# Reshaping a nanobody against a bacterial EF-Tu-like domain

The target is a bacterial protein containing a translation elongation factor EF-Tu-like domain; this sequence may represent just one domain. The site consists of several strands and an adjoining loop.

Target sequence: MVVLGRAEVRATFKIPKHGFIAGCYVVEGEIRRNAKARVLRQTEVKFEGEFASLKHHTEDVREIRQGFECGIGLKGFNDIKVGDQIECFTTELVPVA

Starting nanobody, 126 residues: QVQLVESGGGLVQAGDSLRLSCAASGRTDGLGNAGWFRQALGKEREFVAVINRSGGRTYYTDSVKGRFTISRDNAKNTVYLQMNSLKPEDTAVYYCARIATPTDLLLAGEEIFDYWGQGTQVTVSS

The predicted pose of the binder on its target:
């Protein structure tokens, strides 16, 4: 497992019939759309899976670096809360960049 | 329980200026980001500009940078779009939008906006 980056959830938005979007700030490294996601709440892992969406301002992007804000959707997870950490990671030895 | 009413649209010549206003009424406490979107005939609605809750941060689509300025007067619950150097391609129905969640993030995805006005037509003739 290789940790690529981490984002802090600072707002949540309920999208009717489509779930939740986490409004995030990338605090470390980068978030990659095609990597794996892990939601950490204090010391507890609340979710491990895939990103459903990654947006910067209005546009779908493949990656987002430290120091930028983003909207993150997670596949099948809607219990996202302000203060959660979203860790971006890969289990592949040679990630596709 | 929030109503948004746009005003200031009209027919103008290329190079002219217009100022759009969007007044919010109802339970306006805690409203977050305000934005402007536009929809030209036969096209999908597109993002124009967004301003965060405090008014200190803005973001614009590339085609309007340097020409349009978004601002807000929180005491009047009103958001403005100053449109200078108008071009025929700016012709559209302009919608204001507000996010119900108070946040300092500058997010502008159309899906996160909770409240929308009815729109005001801006037509720019060549």
């Amino acid at each position: 497992m290789v940790v690529l980056g981490r984002a802090e959830v600072r707002a949540t938005f309920k999208i009717p019939k489509h779930g939740f979007i986490a409004g995030c700030y990338v605090v470390e490294g980068e978030i990659r759309r095609n990597a794996k996601a892990r939601v950490l709440r204090q010391t507890e892992v609340k979710f491990e899976g895939e990103f459903a969406s990654l947006k910067h301002h209005t546009e779908d992007v493949r990656e987002i670096r430290q120091g930028f804000e983003c909207g993150i959707g997670l596949k099948g997870f809607n219990d996202i809360k302000v203060g959660d950490q979203i860790e971006c990671f890969t289990t592949e030895l040679v990630p596709v960049a | 329980q929030v109503q948004l009413v746009e005003s200031g649209g009209g027919l103008v010549q290329a190079g002219d200026s217009l100022r759009l206003s969007c007044a919010a009424s109802g339970r306006t406490d805690g409203l977050g980001n305000a934005g402007w979107f536009r929809q030209a005939l036969g096209k999908e609605r597109e993002f124009v500009a967004v301003i965060n809750r405090s008014g200190g941060r803005t973001y614009y689509t590339d085609s309007v940078k340097g020409r349009f300025t978004i601002s807000r007067d929180n005491a009047k619950n009103t958001v403005y779009l100053q449109m200078n150097s108008l071009k025929p391609e700016d012709t559209a129905v302009y919608y204001c939008a507000r996010i119900a969640t108070p946040t300092d993030l500058l997010l502008a995805g159309e899906e996160i906006f909770d409240y929308w006005g009815q729109g005001t037509q801006v037509t720019v003739s060549s």

Numbering runs sequentially along each chain, without an antibody scheme. All structures and binding effects here are computed, not measured, and may be mistaken.

The target's strands present F13, I15, G23, K55, E69 and C70, while its loop supplies H57 and T58. The nanobody meets them mostly through CDR3, with help from CDR2 and framework F47. Each variant is built on the running best and compared with it.

## V50->I

With V50->I in CDR2, predicted affinity is essentially unchanged. Neither valine nor the slightly larger isoleucine makes steady contact with the target, so the starting design remains the running best.

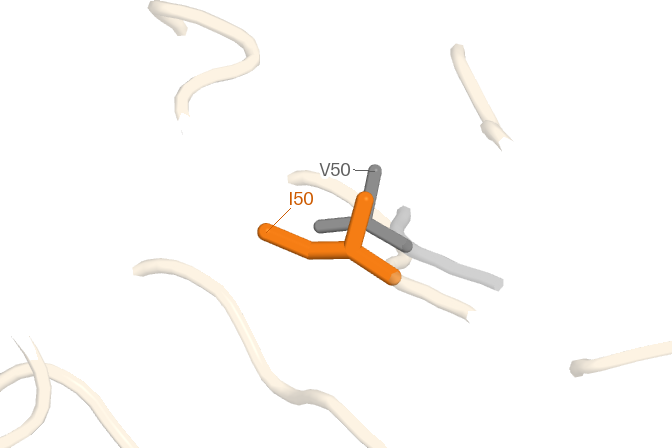
V50->I has no target residue near enough to draw; close-ups show old side chains in gray, new ones in orange and target residues in blue. Each close-up shows one of several predicted models, with close polar atoms joined by dashes; a bond that most other predictions lack is treated as absent in the text.

## R57->T and D104->L

Combining R57->T in CDR2 with D104->L in CDR3 makes predicted affinity fall sharply, and the variant cannot be placed reliably on the target. Binder R57 forms a salt bridge with target E69 that short, neutral threonine cannot reproduce. That is a plausible cause, though D104, with no steady target contact, could matter to loop shape.

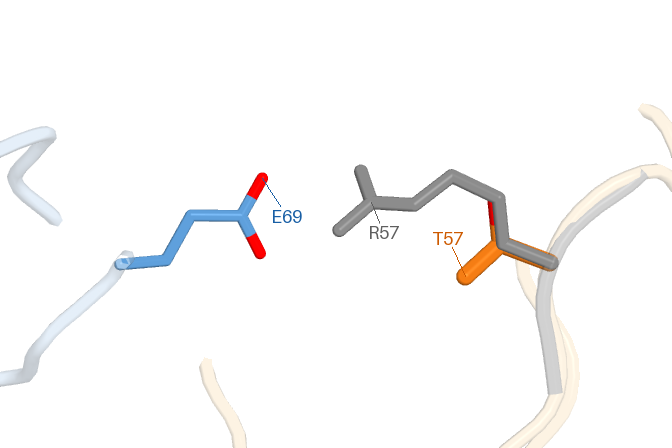
R57->T near target E69, overlaid on the earlier pose.

## L105->H and E111->Q

The CDR3 pair L105->H and E111->Q is far inferior by the score, with no dependable binding geometry. Leucine lies against target R10, G23 and E69, while glutamate rests on target I15 and pairs with K55. One substitution brings in a polar ring and the other removes a charge; either could be responsible.

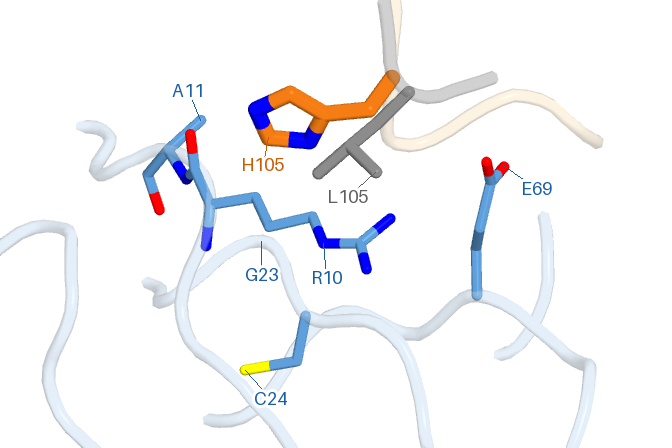
L105->H beside target R10, G23 and E69, overlaid on the earlier pose.

## T101->V and A108->G

Predicted affinity rises with T101->V and A108->G in CDR3. Valine keeps threonine's contact with target F13, replacing a hydroxyl with a methyl that should suit the aromatic ring. Where alanine only grazes target H57 and T58, glycine makes a backbone-to-backbone hydrogen bond with H57, perhaps thanks to its flexibility. Their contributions cannot be separated, and both enter the running best.

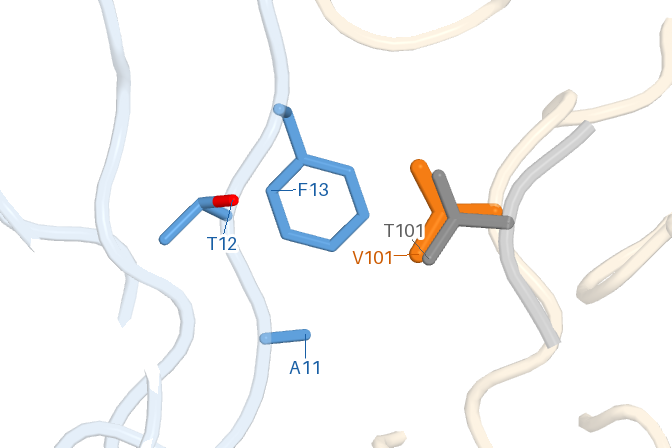
T101->V beside target A11, T12 and F13.

## G109->P

G109->P in CDR3 sends predicted affinity steeply down and leaves the pose uncertain. The glycine backbone hydrogen-bonds to the backbone of target H57. Proline lacks an amide hydrogen and restricts backbone angles, which may not suit the loop with its present neighbours.

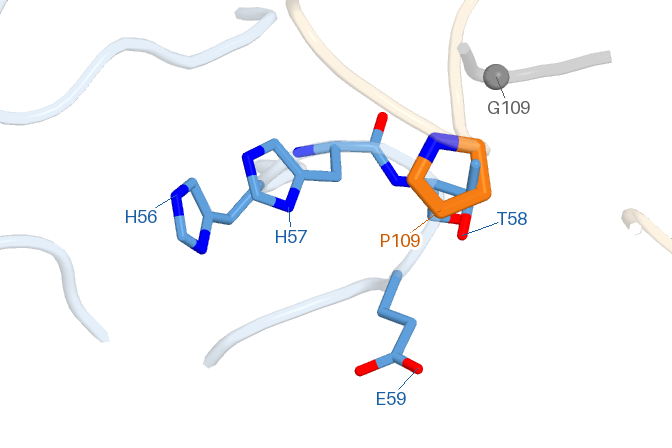
G109->P near target H57 and T58, overlaid on the earlier pose.

## E111->F

On its own, E111->F is much inferior by the score, and no convincing complex emerges. In the running best, this glutamate lies against target I15 and K55. Phenylalanine might suit the isoleucine, but it is bulkier and offers the lysine no countercharge.

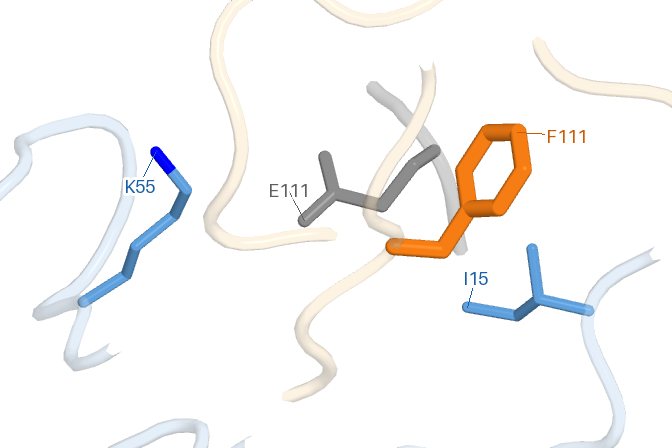
E111->F with target I15 and K55.

## R57->E and I99->M

When R57->E accompanies I99->M, predicted affinity falls. The salt bridge to target E69 gives way to two negative charges close together, while methionine in CDR3 preserves isoleucine's contact with target F13. Repulsion is the likelier explanation, although the methionine may contribute.

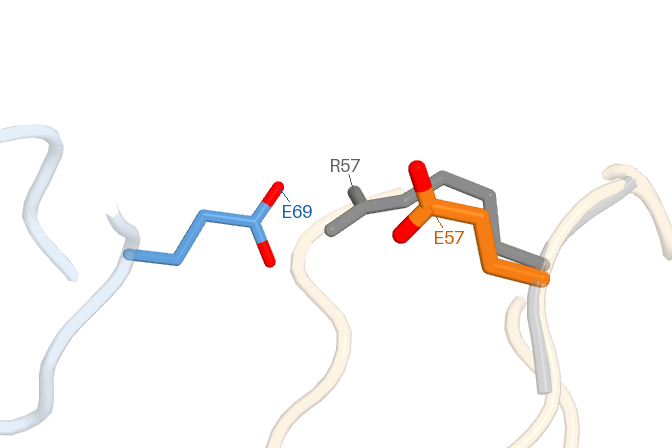
R57->E next to target E69.

## L105->W and L106->E

L105->W with L106->E brings a large fall in predicted affinity, and the nanobody finds no reliable placement. Binder L105 covers target R10, G23 and E69; L106 leans on target H57 and hydrogen-bonds to E69 through its backbone. Tryptophan may be too large, and glutamate may be repelled by E69.

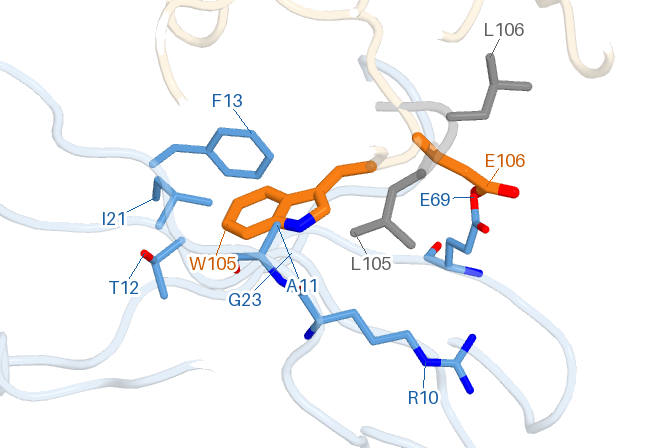
L105->W and L106->E near target R10, G23 and E69, overlaid on the earlier pose.

## L106->S

The single substitution L106->S is far inferior by the score, again without a trustworthy pose. Serine could in principle keep the backbone hydrogen bond to target E69, so the result points to leucine's side chain. Its nonpolar bulk against target H57 probably helps seat the loop.

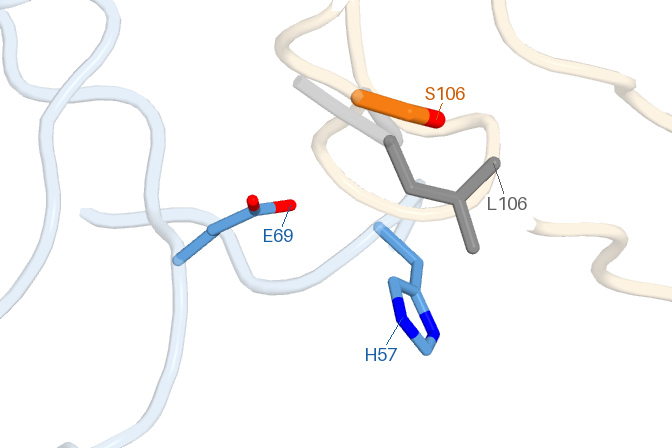
L106->S with target H57 and E69, overlaid on the earlier pose.

## V101->I and L105->F

Predicted affinity drops heavily for V101->I plus L105->F. Isoleucine still meets target F13, and phenylalanine adds target C24 to leucine's contacts, while binder L107 shifts from target C70 to G71. The larger side chains may nudge CDR3 out of position, but the contacts do not clearly explain so large a loss.

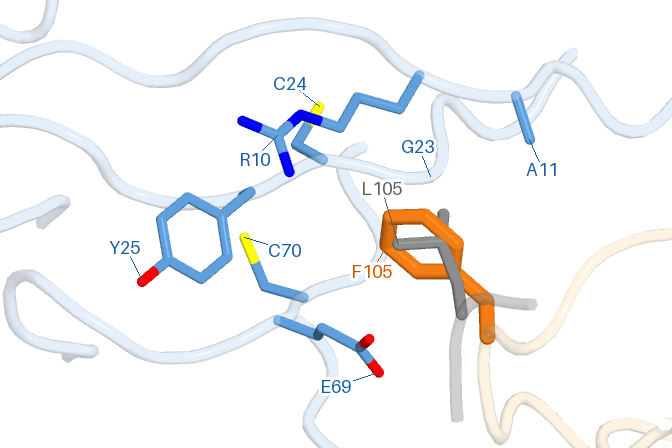
L105->F among target R10, G23, C24 and E69.

## V50->I and I99->V

Together, V50->I and I99->V are superior by the score and become part of the running best. Isoleucine at 50 now brushes target T58, and the smaller valine at 99 stays on target F13. V50->I made no real difference earlier, which hints at valine 99, but the background has changed and neither can take sole credit.

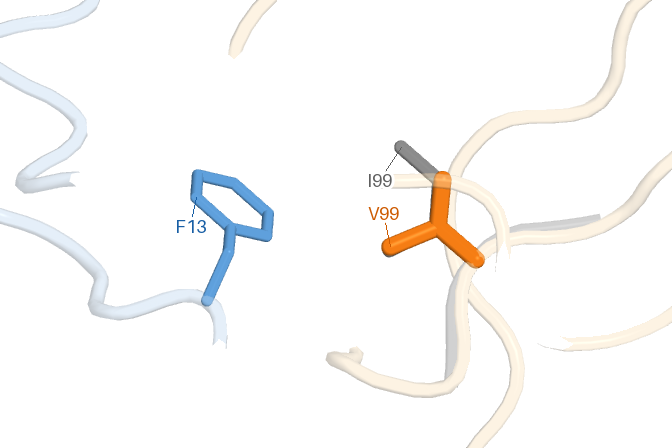
I99->V beside target F13.

## V101->S and T103->W

With V101->S and T103->W in CDR3, predicted affinity falls a long way and the binding mode becomes unclear. Both original residues touch target F13, and T103 also reaches target A11. Serine gives up nonpolar surface while tryptophan demands much more room; either could spoil the fit around the ring.

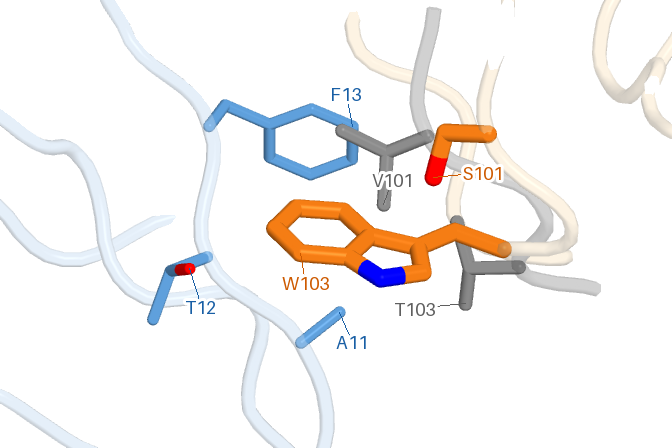
V101->S and T103->W with target A11, T12 and F13.

## G109->P on the updated loop

Applied to the current running best, G109->P is much inferior by the score and yields no settled pose. Glycine here makes only glancing contact with target H57 and T58, so a lost hydrogen bond cannot be the whole story. Backbone strain in this sequence context would fit both results.

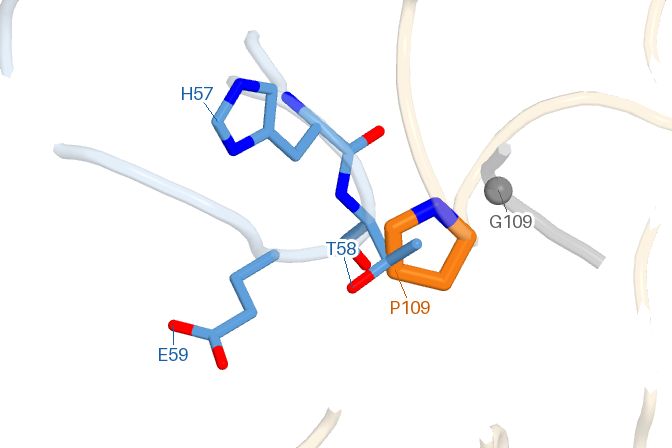
G109->P near target H57, T58 and E59, overlaid on the earlier pose.

## N33->T

N33->T in CDR1 raises predicted affinity and is carried forward. Neither residue steadily touches the target, so the effect is presumably indirect. Binder I50 settles onto target T58, and binder Y59 gains packing and a hydrogen bond with target E59, while binder L105 loses target R10. A small adjustment of the neighbouring loops could account for this.

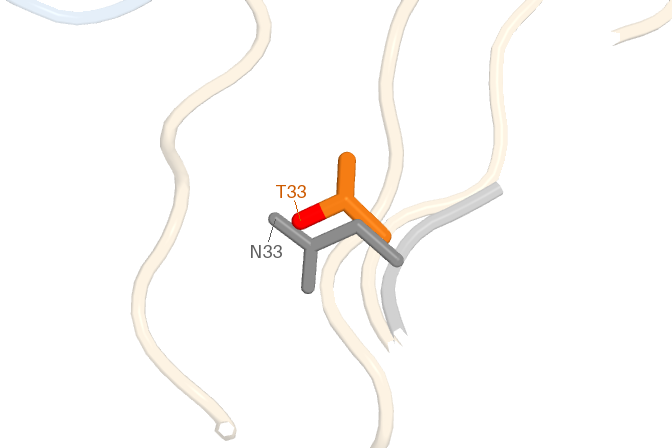
N33->T, with no target residue near enough to draw.

## G109->P and E110->P

The double substitution G109->P and E110->P is superior by the score, making a new running best. P109 packs against target K55 and T58, which glycine only skims, and P110 lightly touches T58, where glutamate has no steady contact. Binder I50 gains target H57, while binder Y59 loses its packing on target E59.

Adjacent prolines may fix a turn that a lone proline cannot. However, N33->T has also arrived since G109->P was tried alone, so the reversal cannot be assigned to E110->P with certainty.

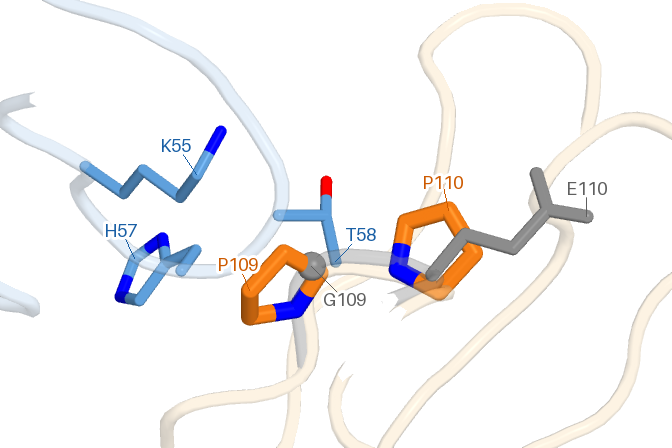
G109->P and E110->P with target K55, H57 and T58.

## Y59->V and L105->Y

Pairing Y59->V in CDR2 with L105->Y lowers predicted affinity greatly. Valine still touches target H57, and the new tyrosine reaches target R10 and C24, hydrogen-bonding to the C24 backbone. Yet binder I50, T103 and L107 lose contact with target H57, A11 and C70, respectively. The ring may gain local contacts at the expense of the overall fit, though the smaller residue at 59 could share the blame.

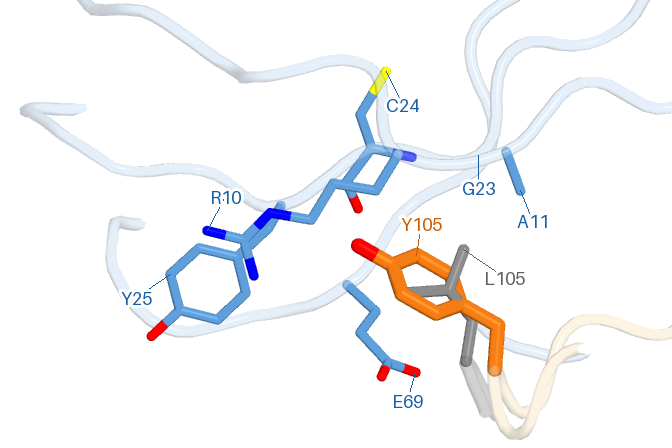
L105->Y among target R10, G23, C24 and E69.

## E111->R

Predicted affinity falls steeply with E111->R, and no credible pose remains. Glutamate rests on target I15 and forms a salt bridge with K55, whereas arginine would bring a like charge to that lysine. Together with the glutamine and phenylalanine variants, this suggests that the negative charge matters.

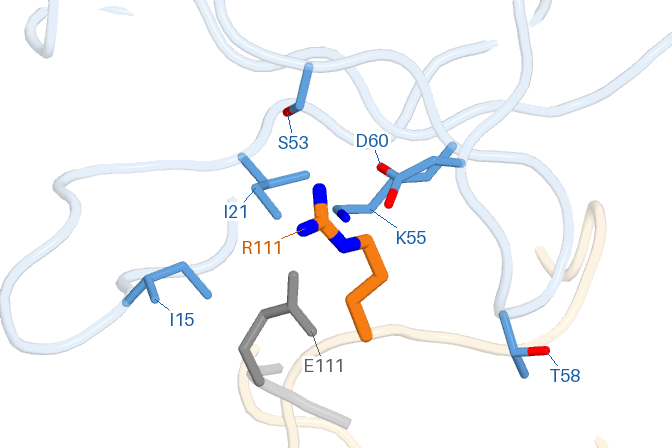
E111->R near target I15 and K55, overlaid on the earlier pose.

## The best design

The best design overall carries N33->T, V50->I, I99->V, T101->V, A108->G, G109->P and E110->P. It is far superior to the start by the score, and its interface is predicted with confidence.

Final sequence: QVQLVESGGGLVQAGDSLRLSCAASGRTDGLGTAGWFRQALGKEREFVAIINRSGGRTYYTDSVKGRFTISRDNAKNTVYLQMNSLKPEDTAVYYCARVAVPTDLLLGPPEIFDYWGQGTQVTVSS

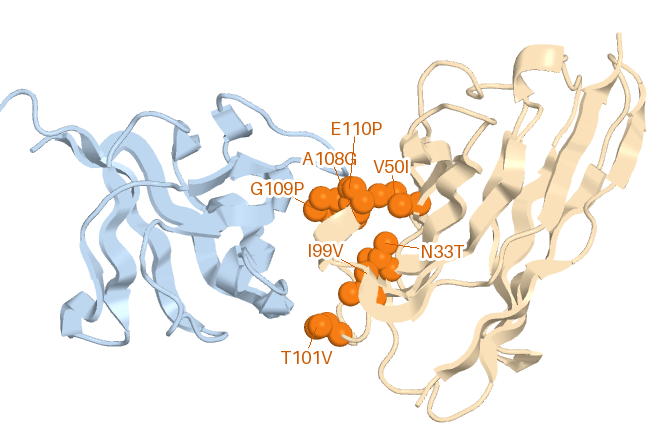
The whole final complex, with the target in pale blue, the binder in pale orange and side chains that differ from the start as orange spheres.

## What this target wants

The predictions favor compact, mostly nonpolar side chains around target F13, supplied by binder V99, V101, T103, L107 and I112. They also favor leucine at binder 105, over target G23, and at 106, against target H57. Two salt bridges complete the pattern: binder R57 with target E69, and binder E111 with target K55.

Along the target's H57 and T58 loop, the preferred arrangement has binder F47, I50 and Y59 packing and G108 making a backbone hydrogen bond. Proline at 109 is favored only in the design that also has P110 and T33.

The changes to avoid, by these predictions, are removing or reversing either salt-bridge charge, putting a small polar or acidic residue at 106, and introducing proline at 109 alone. Rings at 103 or 105 also look risky, although they were only tried alongside other substitutions. Extra contacts there do not guarantee higher predicted affinity.